# Reading a nanobody interface on an octopus F5/8 type C domain

The starting design is a 112-residue nanobody that sits against loops and neighbouring strands of an F5/8 type C domain-containing protein from Octopus.

Target: MCSLIQDKTRVRVSSVLNRDVKQFGKSGLFDCRDDTCWNSSEGTPQWILVDLGIQAEIKEIAISFQGGFAGKDCWIETSSSVNSNELKYLCKFYPEDNSTLQIFPLKESPTAQLIKIVFHTSTDFYGRIIVYKLDIIGVDLTEK

Starting nanobody: EVQLVESGGGLVQAGGSLRLSCVASGILGDDAYMAWYRQPPGNERDWVATIAGDRIRYADSVKGRFTVSRDNAKNTLYLQMNSLEPEDTATYYCWDVRKNIWGQGTLVTVSS

Co-folded model of the target and the binder:
């Protein structure tokens, strides 16, 4: 099992605070820097959509938030297709409201290329989400 | 232009109390949306509390010991810290959430 985040991975997010994509955009999710983050606008829900660029067996999600701005009622959607209209619900998860890296094993280890992480509610009063790190752990199936 | 200035930090013995102030250069309204964070030496910045209008939420580690309040006439946010422990040693920051403006911080050292 290894990180599925690679150079071919593409990411979209629901919103970015003040539309400042350079400071608060999606690039801060994977850059291994503790001082960069995705920072959403107000409102619910917020989400991250990951296109791995490969077919993979997804085992777990690793995520760290800024405390005070964590997901509360959350779920995962996946698809083996690149068409986001074919995303299907997989499971719920409930992060702790702190800045630690939290690991969420996925039930059934689905085969997917698209993973959508939905923060239906936030620990923040106005729905904002701040994520410092995101990793997706599993088995790359395209090498076979 | 909004600036935030924290003050009130210092050296205090375990079990003691301190009150931190965060003075805003702009007007704090009834809809203020601000937070307190702290950064222990050599560690990441941790959330302490958020105030949004009349609602206040605290990190579990400080519940019952720390209290947030504000005085709109003075444009000041307060953090009252009671029953301090050495683990509360950190630089404390206030943060204007909507404007993403941080103060420079005030150091609190809790000695055993």

Numbering is sequential along each chain and follows no antibody scheme. Every structure here, and every gain, loss or tie, is computed rather than measured.

The binder's Tyr33, Ala52, Arg55 and Arg57 gather around the target loop from Thr123 to Tyr126, and Arg57 also forms a salt bridge with target Asp97. Framework residues Tyr37 and Trp47 meet the target's Gln66 to Gly68. In CDR3, Trp95 and Val97 rest on target Phe69, Arg98 pairs with target Glu42, and Asn100 lies against target Phe24.

Each candidate is built from and compared with the reference, the best design so far.

## 1. T50Q

What happens when the binder's Thr50, in CDR2, becomes a longer polar residue?

Result: T50Q is predicted to weaken binding. Threonine only grazes target Phe125, whereas glutamine packs against it and hydrogen-bonds to target Asp124. The added contacts may not repay the cost of taking a flexible amide out of water. Thr50 stays.

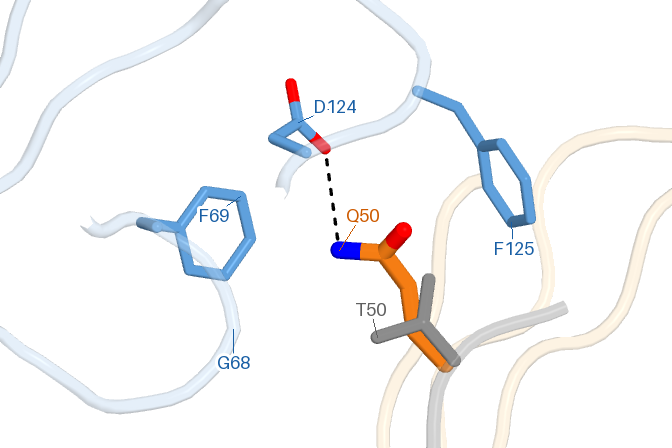
T50Q beside target Gly68, Phe69, Asp124 and Phe125, with the old side chain gray, the new one orange and target residues blue. Only one of the repeated predictions is pictured each time, with dashes for its possible hydrogen bonds; the description keeps to bonds found in a majority of the models.

## 2. I56Y

How does an aromatic ring fare in place of Ile56, also in CDR2?

Result: The modelled interaction is essentially unchanged by I56Y. Both side chains merely brush target Phe125, so the ring seems to find nothing new to do. The reference keeps isoleucine.

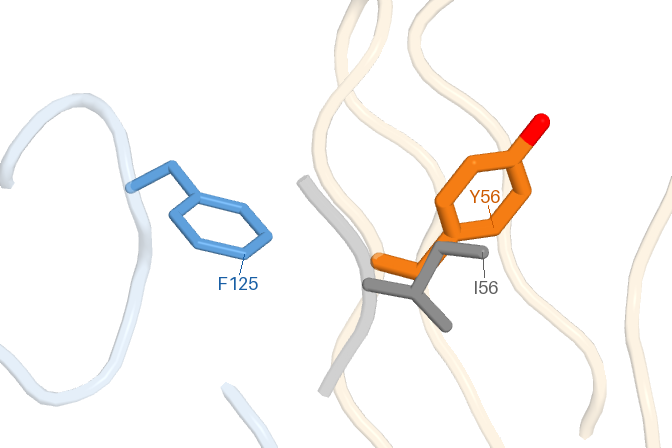
I56Y near target Phe125.

## 3. A52V + R98K

What follows from enlarging Ala52 in CDR2 while exchanging Arg98 in CDR3 for lysine?

Result: This candidate is predicted to bind far worse. In the reference, Ala52 packs against target Phe125 and Tyr126, and Arg98 forms a salt bridge with target Glu42. The candidate cannot be placed reliably, so its contacts are unknown. Valine might crowd the rings, or lysine might pair less well, but the effects cannot be separated. Neither is kept.

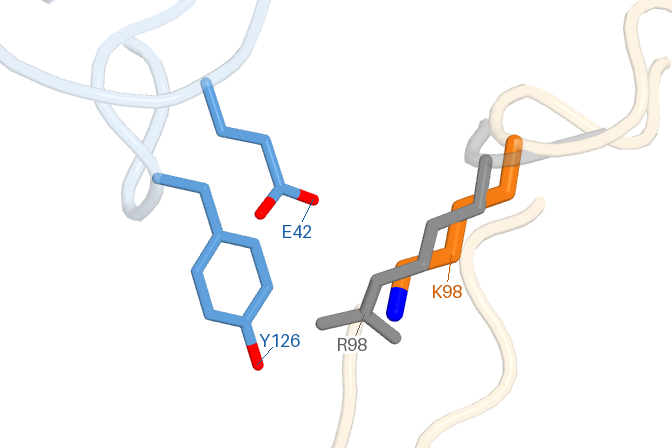
R98K with target Glu42 and Tyr126.

## 4. T50V

What if a methyl group replaces the hydroxyl of the binder's Thr50?

Result: T50V is predicted to strengthen binding. Valine still only skims target Phe125 and now also grazes Phe69. Elsewhere, framework Asp46 gains packing on target Asn98 and hydrogen bonding to target Ser99. A nonpolar side chain plausibly suits these aromatic neighbours, though such light contact does not fully explain the gain. This candidate becomes the reference.

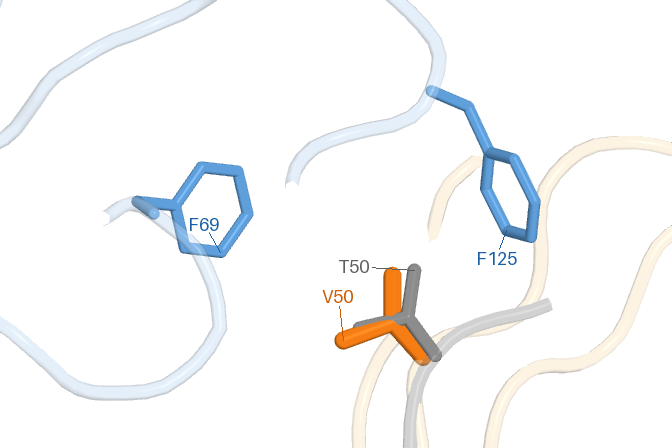
T50V with target Phe69 and Phe125.

## 5. A52Y + V97D

How does the interface respond to tyrosine at CDR2 position 52 and an acid at CDR3 position 97?

Result: The modelled interaction gets weaker. Tyr52 keeps alanine's packing on target Tyr126 and hydrogen-bonds to Glu42, but loses Phe125. The binder's new Asp97 forms a salt bridge with target Arg128, replacing valine's backbone hydrogen bond there and its packing on Phe69. Binder Arg98 also loses its bridge to Glu42.

The new polar contacts may not offset the rearrangement, and neither substitution can be blamed alone. Both are dropped.

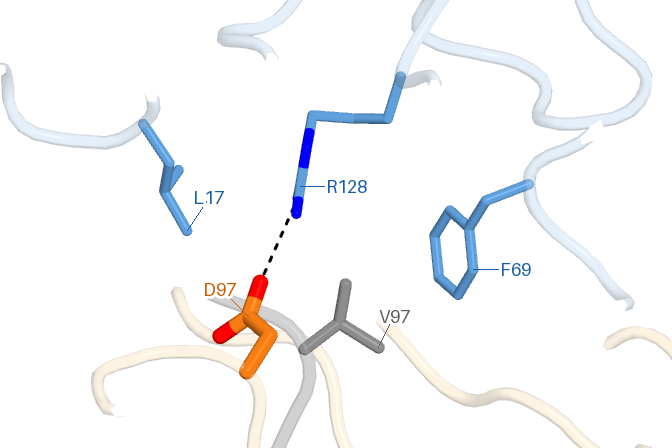
V97D with target Leu17, Phe69 and Arg128.

## 6. V50I + N100I

What does isoleucine do at both position 50 in CDR2 and position 100 in CDR3?

Result: The pair is predicted to bind better. Ile50 packs against target Gly68 and Phe69, where valine made only glancing contact. Ile100 keeps asparagine's contact with Phe24, on a target helix, and extends to Leu17. Both seem to cover nonpolar surface more fully, although their shares of the gain are unknown. Both enter the reference.

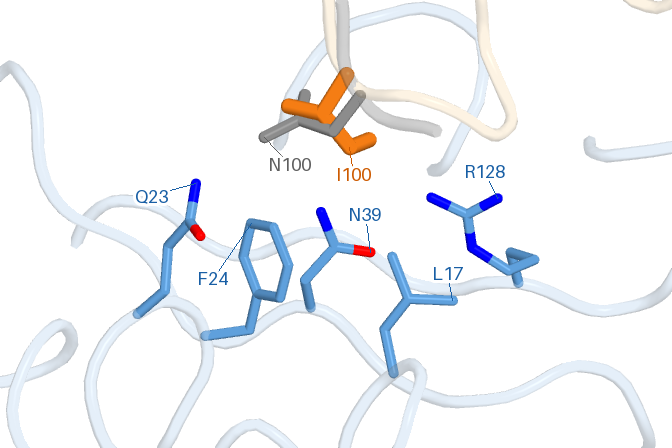
N100I among target Leu17, Gln23, Phe24, Asn39 and Arg128.

## 7. I56V

Does it matter if the binder's Ile56 is one carbon shorter?

Result: I56V leaves predicted binding about the same. Valine, like isoleucine, scarcely reaches target Phe125, and binder Trp95 picks up packing on target Ile130 with no evident benefit. Position 56 looks peripheral, and Ile56 remains.

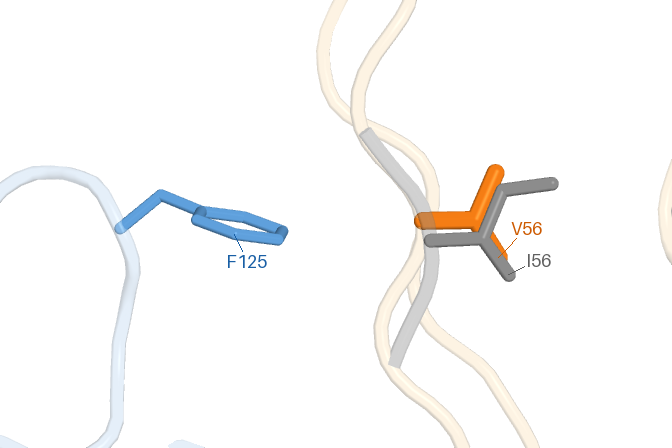
I56V near target Phe125.

## 8. Y33A

What is the effect of trimming Tyr33, in CDR1, to alanine?

Result: The modelled interaction gets much weaker with Y33A. Tyrosine hydrogen-bonds to target Asp124 and packs on Tyr126, while alanine packs only on Phe69. Binder Ala52 also loses Phe125, Arg55 loses its hydrogen bond to Tyr126, and Val97 leaves Phe69. The tyrosine appears to help seat its neighbours as well as making its own contacts, and it is retained.

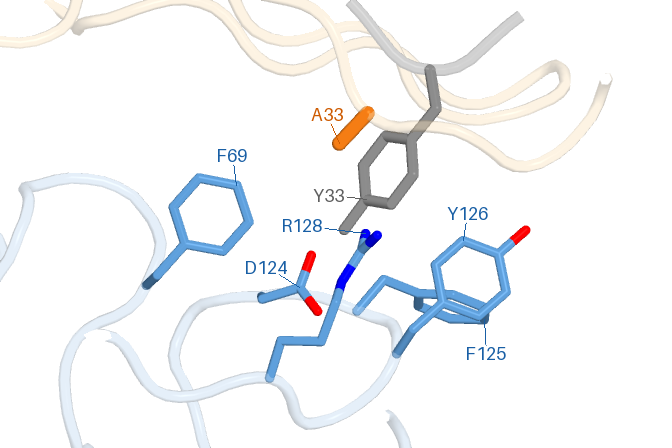
Y33A with target Phe69, Asp124, Phe125, Tyr126 and Arg128.

## 9. Y33W

And what if the binder's position 33 carries a larger ring?

Result: Y33W is predicted to weaken binding. Tryptophan preserves packing on target Tyr126 but lacks the hydrogen bond to Asp124. The CDR2 contacts lost with alanine disappear again, as does the packing of Arg57 on target Thr123. The loss is smaller than with alanine, suggesting that an aromatic ring does part of tyrosine's job. The reference stands.

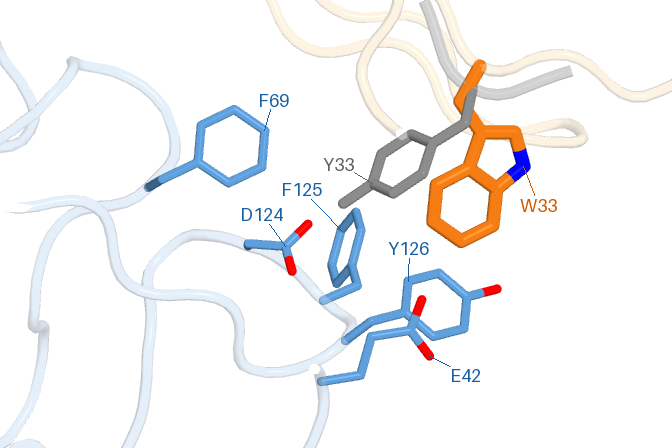
Y33W with target Glu42, Phe69, Asp124, Phe125 and Tyr126.

## 10. W95R

How does a positive charge fare in place of Trp95 in CDR3?

Result: With W95R, the binder is predicted to bind worse. Tryptophan packs on target Gln66 and Phe69. Arginine trades that for a hydrogen bond to Gln66, and binder Ile100 loses target Leu17. A broad ring probably covers this partly nonpolar surface better than a flexible, charged chain. Trp95 stays.

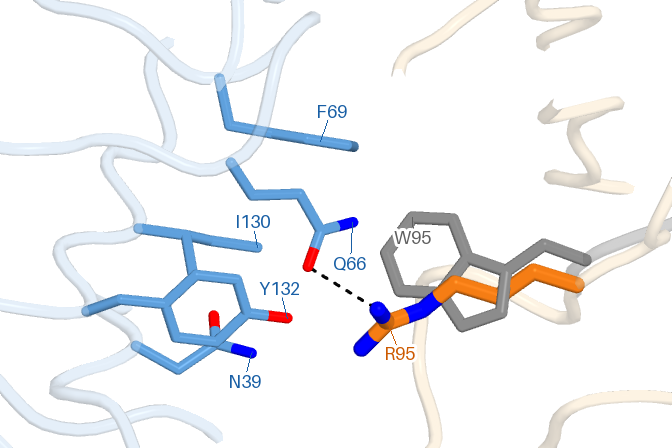
W95R with target Asn39, Gln66, Phe69, Ile130 and Tyr132.

## 11. V97A

What comes of reducing Val97 in CDR3 to alanine?

Result: V97A is predicted to strengthen binding. Valine's packing on target Phe69 goes, and the backbone of Ala97 hydrogen-bonds to target Arg128. Meanwhile, binder Tyr33 gains packing on Phe69, and Trp95 on Ile130. The smaller side chain may let its neighbours settle closer to the target. Ala97 joins the reference.

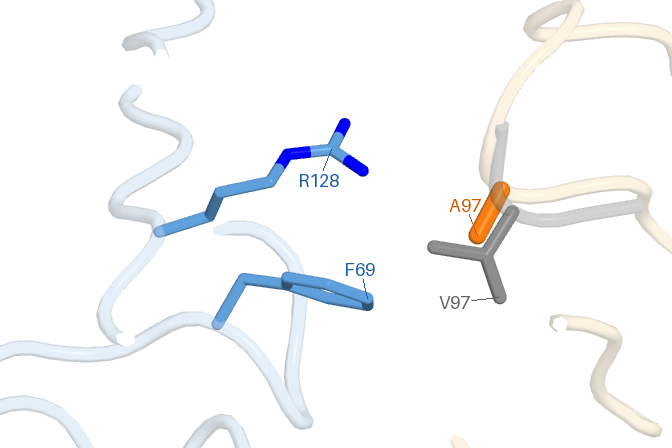
V97A with target Phe69 and Arg128.

## 12. Y33F + R55Y

What happens when Tyr33 in CDR1 loses its hydroxyl and Arg55 in CDR2 becomes tyrosine?

Result: The modelled interaction gets far weaker. In the reference, Tyr33 hydrogen-bonds to target Asp124, while Arg55 packs on Phe125 and hydrogen-bonds to Tyr126. No trustworthy pose emerges for the candidate. Phenylalanine cannot make the hydroxyl's bond, but the change at 55 could matter as much. Neither is carried forward.

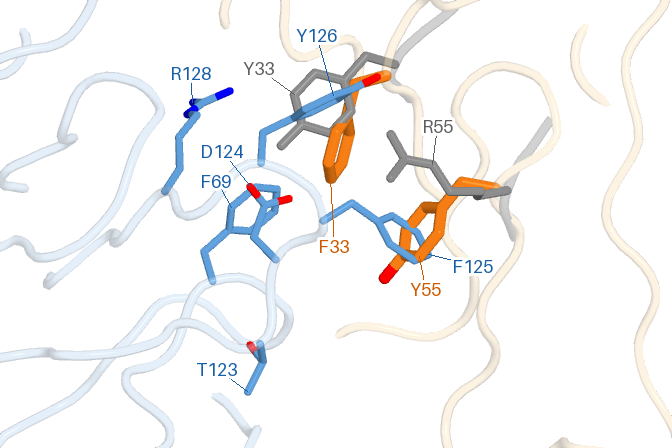
Y33F + R55Y laid onto the earlier design's pose, with target Phe69, Thr123, Asp124, Phe125, Tyr126 and Arg128.

## 13. R98K

What does lysine at CDR3 position 98 do on its own?

Result: R98K makes no real difference to predicted binding. In this reference, arginine no longer pairs with target Glu42 and only brushes Leu17 and Asn18, as does lysine. That casts suspicion on A52V in candidate 3, though Arg98 still had its salt bridge there. Arg98 is kept.

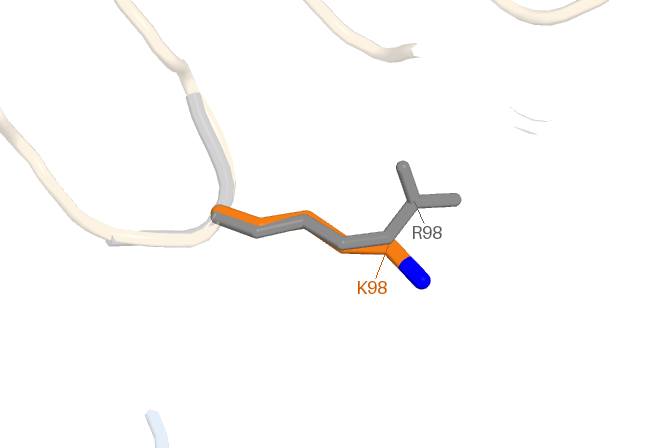
R98K, with no target residue close enough to be drawn.

## 14. Y33I

How does a branched aliphatic side chain compare with the binder's Tyr33?

Result: Y33I is predicted to weaken binding sharply. Tyrosine packs on target Phe69 and Tyr126 and hydrogen-bonds to Asp124, while the isoleucine candidate has no dependable placement. Since isoleucine offers neither ring nor hydroxyl, nonpolar bulk alone seems insufficient here. Tyr33 remains.

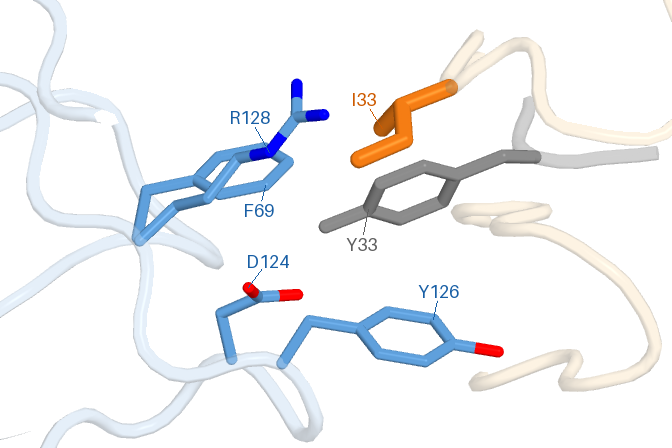
Y33I with target Phe69, Asp124, Tyr126 and Arg128.

## 15. A97V + I100N

What if CDR3 positions 97 and 100 return to their starting residues?

Result: This candidate is predicted to bind worse. Val97 regains target Phe69 but lacks alanine's backbone hydrogen bond to Arg128. Asn100 keeps target Phe24 and loses Leu17, and binder Trp95 loses Ile130. This agrees with the earlier gains, without isolating position 100. The reference keeps Ala97 and Ile100.

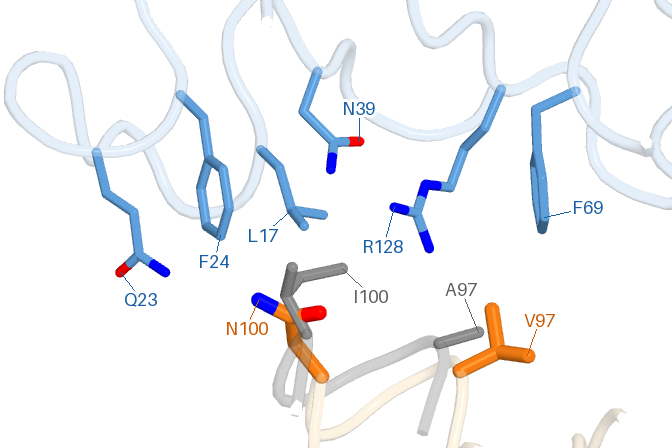
A97V + I100N with target Leu17, Gln23, Phe24, Asn39, Phe69 and Arg128.

## What this target wants from a binder

The best design overall is candidate 11, carrying T50I + V97A + N100I. It has a confidently modelled interface and is predicted to bind far better than the start.

Final nanobody: EVQLVESGGGLVQAGGSLRLSCVASGILGDDAYMAWYRQPPGNERDWVAIIAGDRIRYADSVKGRFTVSRDNAKNTLYLQMNSLEPEDTATYYCWDARKIIWGQGTLVTVSS

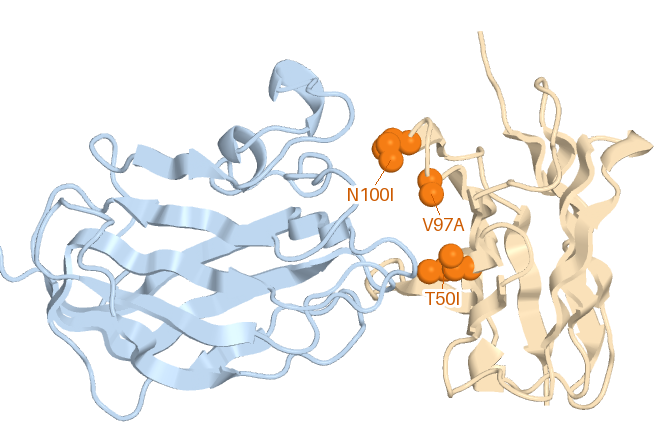
The whole final complex, with the target pale blue, the binder pale orange and side chains that differ from the start as orange spheres.

The predictions favor tyrosine at binder position 33, with its ring against target Phe69 and Tyr126 and its hydroxyl at Asp124. They also favor a branched nonpolar residue at 50, tryptophan at 95 over Gln66, Phe69 and Ile130, and a small alanine at 97. Isoleucine at 100 appears to suit the target's Leu17 and Phe24, though it is only tested in pairs.

Binder Ala52 and Arg55 lie against target Phe125 and Tyr126, and candidates that alter them fare worse, always with another substitution present. Binder Tyr37, Asp46, Trp47 and Arg57 also carry the modelled interface but are never varied. Positions 56 and, in the final design, 98 tolerate the changes tried.

The predictions argue against replacing Tyr33, and against polar or charged side chains at 50 and 95, even when they bring a new hydrogen bond.